The target is a DUF397 domain-containing protein from Nocardia.

Target sequence: MIAPPLVWRTSSYSGNTGGNCVEVASDGAHVFIRDSKYRREPSNDPSAEPVITLTPDQWDNFVKVALNRSKGPTEPAIEIDPAAHVELRAAGGPTLRFTPQEWEAFTAGATGGEFDSEILAA

Starting antibody Fv, with heavy (H:) and light (L:) chains each numbered sequentially: VH: DVKLVESGGGLVKLGGSLKLSCAASGFDFSDSVLSWVRQTPEKRLELVATIYDDASNTYHPDTMKGRFTISRDNAKNTLYLQMSSLKSEDTALYYCARTDIKEGLALAYWGQGTTLTVSS VL: DVVMTQTPLSLPVSLGDPASISCRSSQSVVSIYGIKLLHWYLQKPGQSPKLLIYKDSERASGVPDKFSGSGSGTDFTLKISRVEAEDQGVYFCSQNFRRLVTFGGGTKLEIK

Predicted starting complex, target first:
């Protein structure tokens, strides 16, 4: 049996960031984060697309910190530049970079329950 | 100043159709999440539909699916509600409302409403 | 559907007295991240609803601190420390978990 492809979800609030958004998927064992901007650049190699892979516990902590519901270190690390951008730095892995608007759309979706484990598993 | 003005309400017979409009100003309409909420004669509030800034992204509660269609025209800064197969329980005051993502995704701005009366 | 039940339905109160309104949901309106997706609206006579409190306890812009919200899980309370004539109207609680918005039946606050 071939495993089903991942279903990538975006925030309902991402519609006006020019299609540029945080994308999230889960296979039940891990949660995956990628950047839609990678695939919009035609010279990028699809087989080299950066994907951050998290355990469910890492994901829960990451979202709680992203929503200001907890403090402390996360995987990926969240670095917020007051001037513009949010970087997600995976330990030993890729770094993803988002504008404040792209990040706000993600946190709005997360606030409303759009990225709860129950939704991602469906 | 955020302003939402509903129009198009009136008296409609059972099974009829009507299209409501909401003219918006004072904010970036194309970057907005908007809803129709109705208030019944018993004063109960019910979500009718939500449309996101991606106009193909809409939400209708199960009780509203199939009879009501929310849409937007960003060039005219106007939100619409197309209603069909109207029933007596659709008699209500229909509000246009705007979501505020910084205030818990709550409906922070409301118009004055337009009244739909469905008669037998 | 998440059913929101408010009590009391009618709340007569003397000028200057405190008031308390209860809202109970049929299931938790608290996200797995601890965000309380419970809001309060006031509809004054002849007016549209106005956001009063969001996320259980946060006052909307321009709302005086005599209004306070608290609660957890399924049980939430709005308190008004000193009721004035301009506080009259119908108070609604609301939840908006996962895009489904539902409202309580309302509590009509009147000066007796």
């Amino acid at each position: 049996m071939i495993a089903p492809p991942l279903v990538w979800r975006t925030s309902s609030y991402s519609g006006n960031t020019g299609g540029n958004c945080v994308e999230v998927a889960s296979d039940g064992a891990h949660v995956f984060i990628r950047d839609s901007k990678y695939r919009r650049e035609p010279s990028n190699d699809p087989s080299a697309e950066p994907v951050i892979t998290l355990t469910p516990d890492q994901w829960d902590n990451f979202v709680k910190v992203a929503l200001n519901r907890s403090k402390g270190p996360t995987e990926p690390a969240i670095e917020i530049d007051p001037a513009a951008h949010v970087e997600l730095r995976a330990a030993g892995g890729p770094t993803l970079r988002f504008t404040p608007q792209e990040w706000e759309a993600f946190t709005a979706g997360a606030t409303g329950g759009e990225f709860d484990s129950e939704i991602l598993a469906a | 100043d955020v302003k939402l003005v509903e129009s198009g309400g009136g008296l409609v017979k059972l099974g009829g159709s009507l299209k409501l409009s909401c003219a918006a100003s004072g904010f970036d309409f194309s970057d907005s999440v908007l809803s129709w909420v109705r208030q019944t004669p018993e004063k109960r509030l019910e979500l009718v539909a939500t449309i996101y800034d991606d106009a193909s992204n809409t939400y209708h509660p199960d009780t509203m699916k199939g009879r009501f269609t929310i849409s937007r025209d960003n060039a005219k800064n106007t939100l619409y509600l197309q209603m069909s197969s109207l029933k007596s329980e659709d008699t209500a005051l229909y509000y246009c409302a705007r979501t505020d993502i910084k205030e818990g995704l709550a409906l922070a701005y409301w118009g004055q409403g337009t009244t739909l009366t469905v008669s037998s | 559907d998440v059913v929101m039940t408010q009590t009391p339905l009618s709340l007569p109160v003397s000028l200057g007295d405190p008031a308390s309104i209860s809202c109970r949901s049929s299931q938790s309106v608290v996200s797995i991240y601890g965000i309380k997706l419970l809001h309060w609206y006031l509809q004054k006579p002849g007016q549209s609803p106005k956001l009063l409190i969001y996320k259980d306890s946060e006052r909307a812009s321009g709302v005086p601190d005599k209004f306070s919200g608290s609660g957890s899980g399924t049980d939430f309370t709005l308190k008004i420390s000193r009721v004035e004539a301009e506080d009259q109207g119908v108070y609604f609680c609301s939840q908006n978990f996962r895009r489904l918005v539902t409202f309580g039946g309302g509590t009509k606050l009147e000066i007796k």

All structures and binding outcomes here are computed, and none has been measured.

## Trial 1: L:Y33F

L:Y33, in CDR-L1, lies against target helix residues V63, K64 and L67 and hydrogen-bonds to W59 and, through its backbone, R69. Swapping in phenylalanine is predicted to give a stronger binder, which becomes the parent sequence. The ring loses those bonds and rests on target W59, V63 and K64, suggesting that this largely nonpolar patch has little use for a hydroxyl. Elsewhere, H:N57 and L:I32 gain hydrogen bonds to target S12 and D116, respectively.

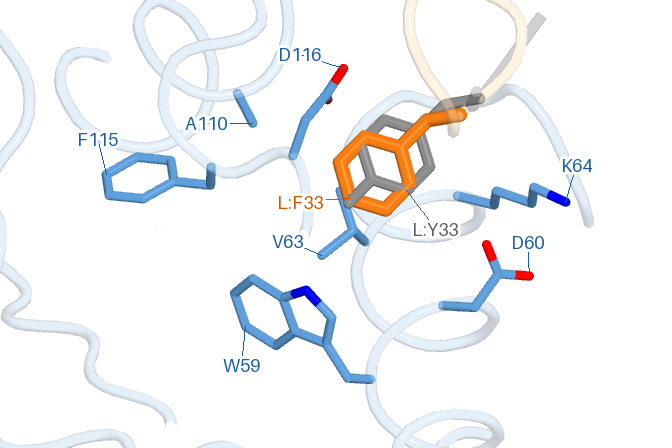
L:Y33F, with the old side chain gray, the new one orange, and target residues including W59, V63 and K64 blue. Dashes in these pictures mark polar contacts in a single prediction; the description keeps to bonds found in a majority of the models.

## Trial 2: H:L105N/L:S31N

H:L105, in CDR-H3, sits against target Y13, A108 and T111, while L:S31, in CDR-L1, grazes target D116. The variant's modelled grip is far looser than before, and the parent sequence stays. No reliable pose emerges. Putting an amide on a hydrophobic contact may be the cost, though this trial cannot separate the mutations.

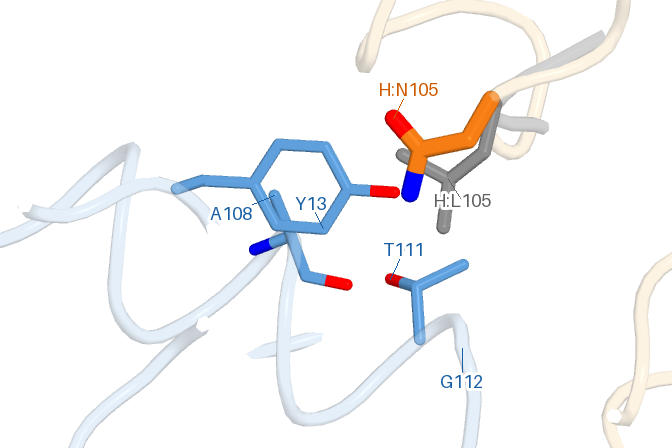
H:L105N overlaid on the parent pose, near target Y13, A108 and T111.

## Trial 3: H:Y52H/L:G34K

H:Y52, in CDR-H2, covers target loop residues S12 and Y13, and the backbone of L:G34 hydrogen-bonds to target R69. The variant is expected to bind about as well as the parent sequence and is not kept. Histidine retains both contacts and bonds to the target S12 backbone, while lysine preserves the R69 bond. Both seem tolerated, unless their effects cancel.

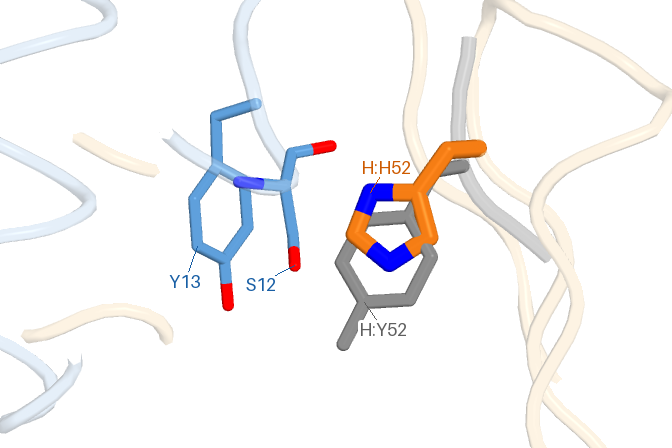
H:Y52H beside target S12 and Y13.

## Trial 4: L:I35A

L:I35, in CDR-L1, leans on target L67 and R69. Predicted affinity drops sharply with alanine, so isoleucine stays. Alanine contacts only target T111, and H:N57, H:I101 and H:L105 also lose contacts. The larger side chain probably helps seat the whole Fv.

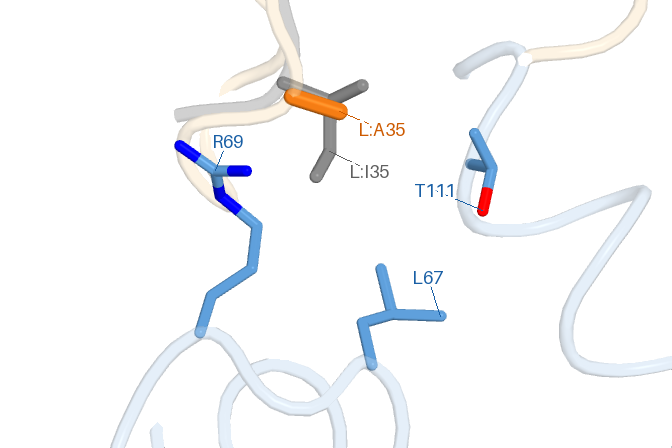
L:I35A with target L67, R69 and T111.

## Trial 5: H:L105Y/L:F33V

H:L105 touches target Y13, A108 and T111, and L:F33 meets target W59, V63 and K64. With both mutations applied, binding is predicted to weaken greatly, and the pair is dropped. The complex cannot be modelled with confidence. Tyrosine may be too bulky for the leucine's place, valine too short to replace the ring, or both.

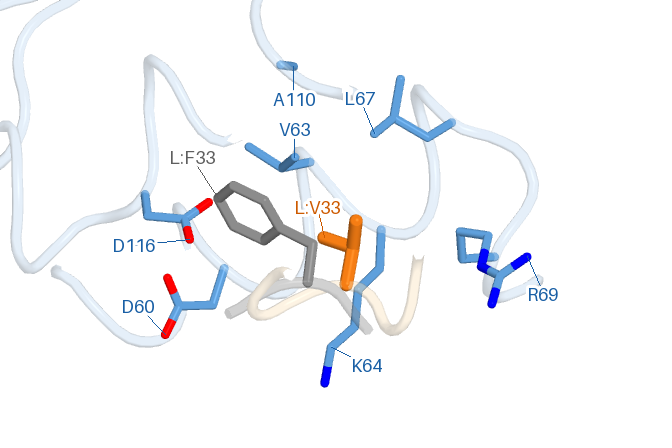
L:F33V with target residues including V63, K64 and L67.

## Trial 6: L:F33R/L:R98K

L:F33 rests on target W59, V63 and K64. L:R98, in CDR-L3, forms salt bridges with target D116 and E118, bonds to the G112 and G113 backbones, and touches I119. Swapping in this pair leaves a much weaker predicted binder, and the parent sequence stands. The pose is uncertain. Charge may be unwelcome at the ring's site, and lysine may not reproduce arginine's spread of hydrogen bonds, but neither effect is isolated.

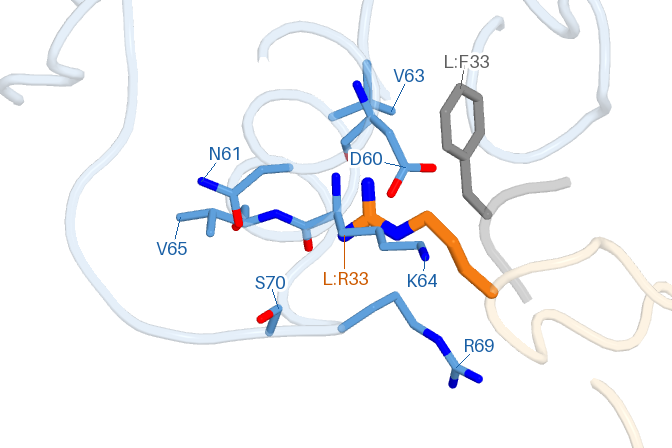
L:F33R overlaid on the parent pose, near target D60, V63 and K64.

## Trial 7: L:I35K

L:I35 contacts target L67 and R69. The lysine variant's computed grip is much looser, and it is discarded. There is no dependable pose to read, but a positive charge plausibly suits neither the nonpolar leucine nor the positive arginine.

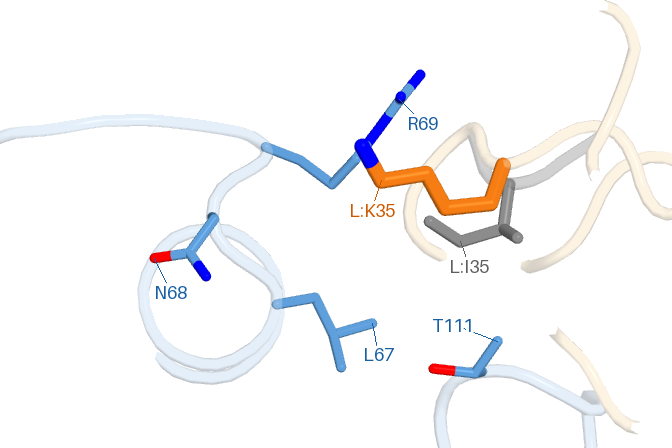
L:I35K overlaid on the parent pose, near target L67, R69 and T111.

## Trial 8: L:I32Y/L:R98W

L:I32 touches target D116 and S117, bonding to D116 through its backbone, while L:R98 pairs with target D116 and E118. The variant is predicted to bind far less avidly than the parent sequence, which is retained. Its placement is unresolved. Tryptophan cannot form the salt bridges, a likely cost, although the tyrosine may also crowd the site.

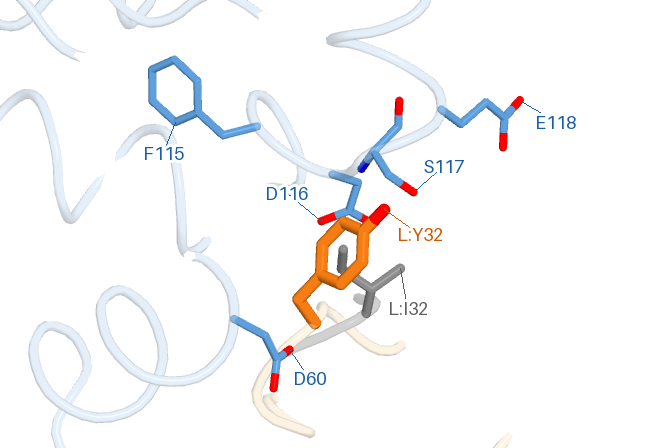
L:I32Y overlaid on the parent pose, near target D116, S117 and E118.

## Trial 9: H:L105P

H:L105 spans target Y13, A108 and T111. Predicted affinity falls steeply with proline, so leucine remains. Proline only brushes target Y13 and T111. Lost hydrophobic packing is the likely cause, perhaps compounded by proline's restriction of the CDR-H3 backbone.

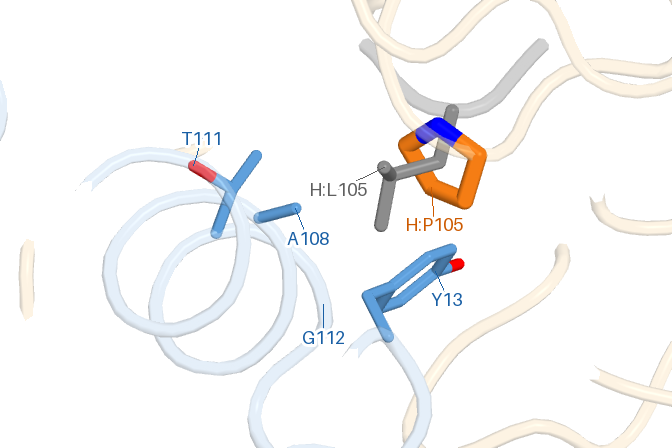
H:L105P with target Y13, A108, T111 and G112.

## Trial 10: L:G34Y

L:G34 offers a backbone hydrogen bond to target R69. When tyrosine replaces it, binding is expected to weaken, and glycine is kept. The bond survives and the ring reaches target K64, while H:D53 loses contact with target N16. These contacts do not clearly explain the decline.

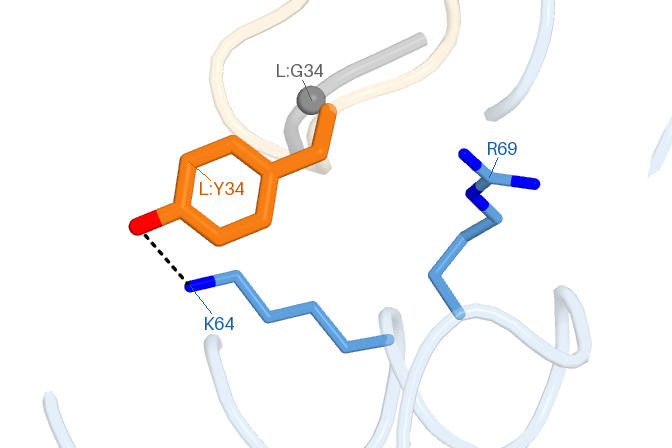
L:G34Y beside target K64 and R69.

## Trial 11: H:N57Y/L:G34Q

H:N57, in CDR-H2, hydrogen-bonds to the target S12 backbone, and L:G34 bonds to target R69. Swapping in both mutations yields a far weaker computed binder, which is set aside. No trustworthy pose results. Losing the asparagine's bond may matter, but the glutamine could contribute too.

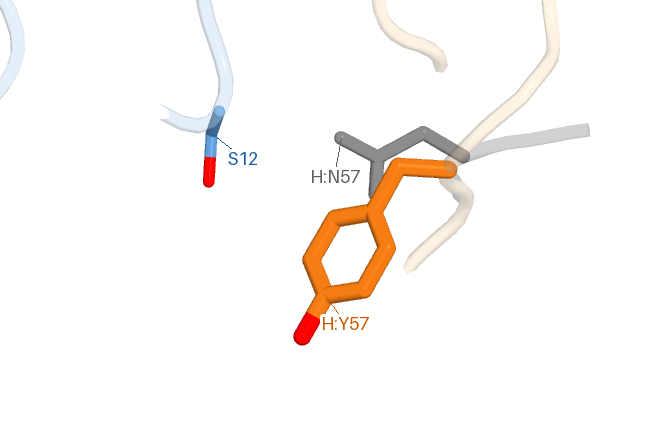
H:N57Y overlaid on the parent pose, near target S12.

## Trial 12: H:L105T/L:F33H

H:L105 lies on target Y13, A108 and T111, and L:F33 on target W59, V63 and K64. The variant's predicted hold is far looser, leaving the parent sequence unchanged. Its binding geometry is unclear. Both replacements are smaller and more polar, so either could erode hydrophobic packing.

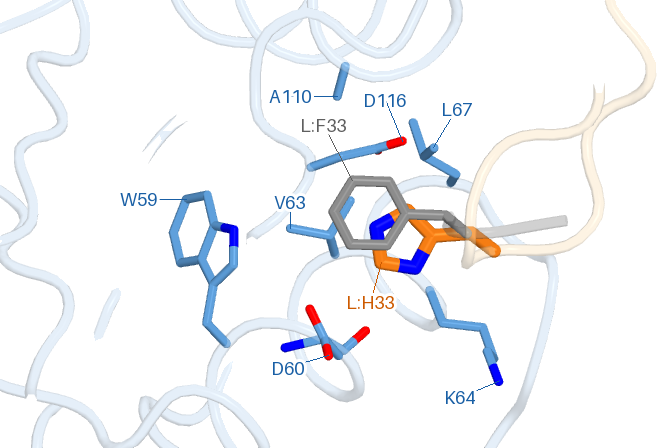
L:F33H with target residues including W59, V63 and K64.

## Trial 13: H:D53P/L:S31N

H:D53, in CDR-H2, touches target G15 and N16 and bonds to the G15 backbone, while L:S31 scarcely reaches target D116. The variant is predicted to bind more avidly than the parent sequence and replaces it. Proline merely skims target S12 through N16, but L:N31 hydrogen-bonds to the backbones of target A110 and T111. The gain may come from those bonds, a stiffer CDR-H2, or both. Since L:S31N is accommodated here, H:L105N is the likelier cause of the loss in trial 2.

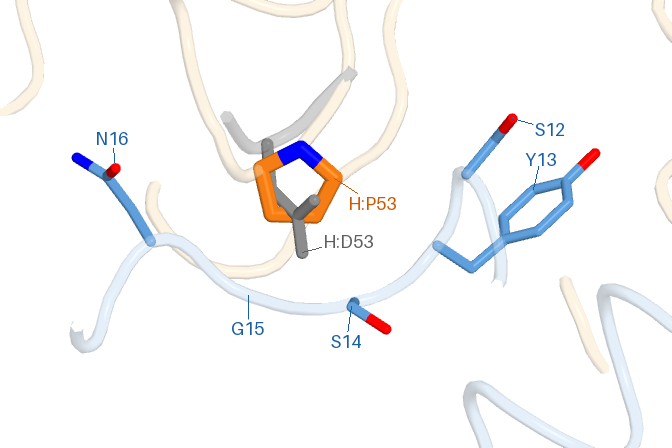
H:D53P alongside target S12 through N16.

## Trial 14: L:I32D

L:I32 rests against target D116 and bonds to it through its own backbone. Predicted affinity goes up with aspartate, and the mutation is kept. L:D32 retains those contacts and adds hydrogen bonds to the side chain and backbone of target S117. These presumably outweigh repulsion from the nearby D116.

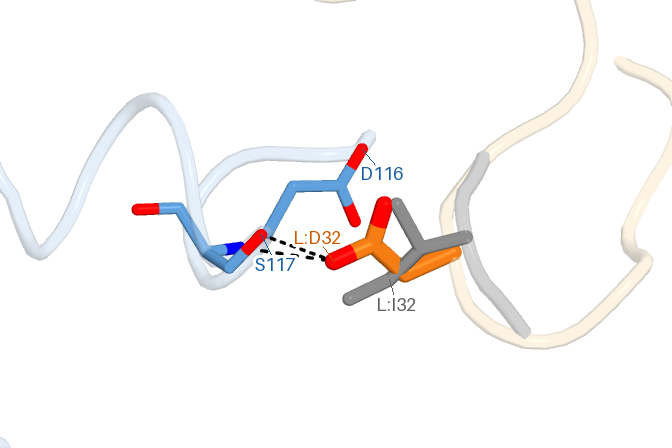
L:I32D beside target D116 and S117.

## Resulting design

The best design carries H:D53P/L:S31N/L:I32D/L:Y33F. It is predicted to bind far better than the starting Fv, with a confidently modelled interface.

Final sequence: VH: DVKLVESGGGLVKLGGSLKLSCAASGFDFSDSVLSWVRQTPEKRLELVATIYPDASNTYHPDTMKGRFTISRDNAKNTLYLQMSSLKSEDTALYYCARTDIKEGLALAYWGQGTTLTVSS VL: DVVMTQTPLSLPVSLGDPASISCRSSQSVVNDFGIKLLHWYLQKPGQSPKLLIYKDSERASGVPDKFSGSGSGTDFTLKISRVEAEDQGVYFCSQNFRRLVTFGGGTKLEIK

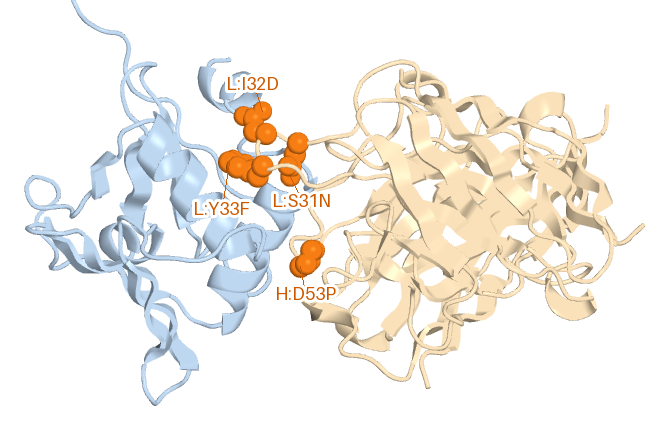
The final complex, with the target pale blue, the binder pale orange, and side chains that differ from the start as orange spheres.

## What the target wants

The predictions favor well-fitted hydrophobic side chains on two patches. L:F33 and L:I35 cover the region around target V63, K64 and L67. H:L105 and H:I101 meet target Y13 and A108, with H:V33 and H:Y52 also against Y13.

Around these patches, they favor polar partners: L:R98 for target D116 and E118, aspartate at L:32 for target S117, and asparagines at L:31 and H:57 for the target backbone. Support for the arginine and both asparagines rests on contacts and paired mutations, with L:N31 helping only as tested alongside H:P53.

The clearest things to avoid are alanine or lysine at L:35, proline at H:105 and, less severely, tyrosine at L:34. Every pair that replaces L:F33, H:L105, L:R98 or H:N57 is also predicted to bind far more weakly, so the predictions favor keeping these residues and adding hydrogen bonds from CDR-L1.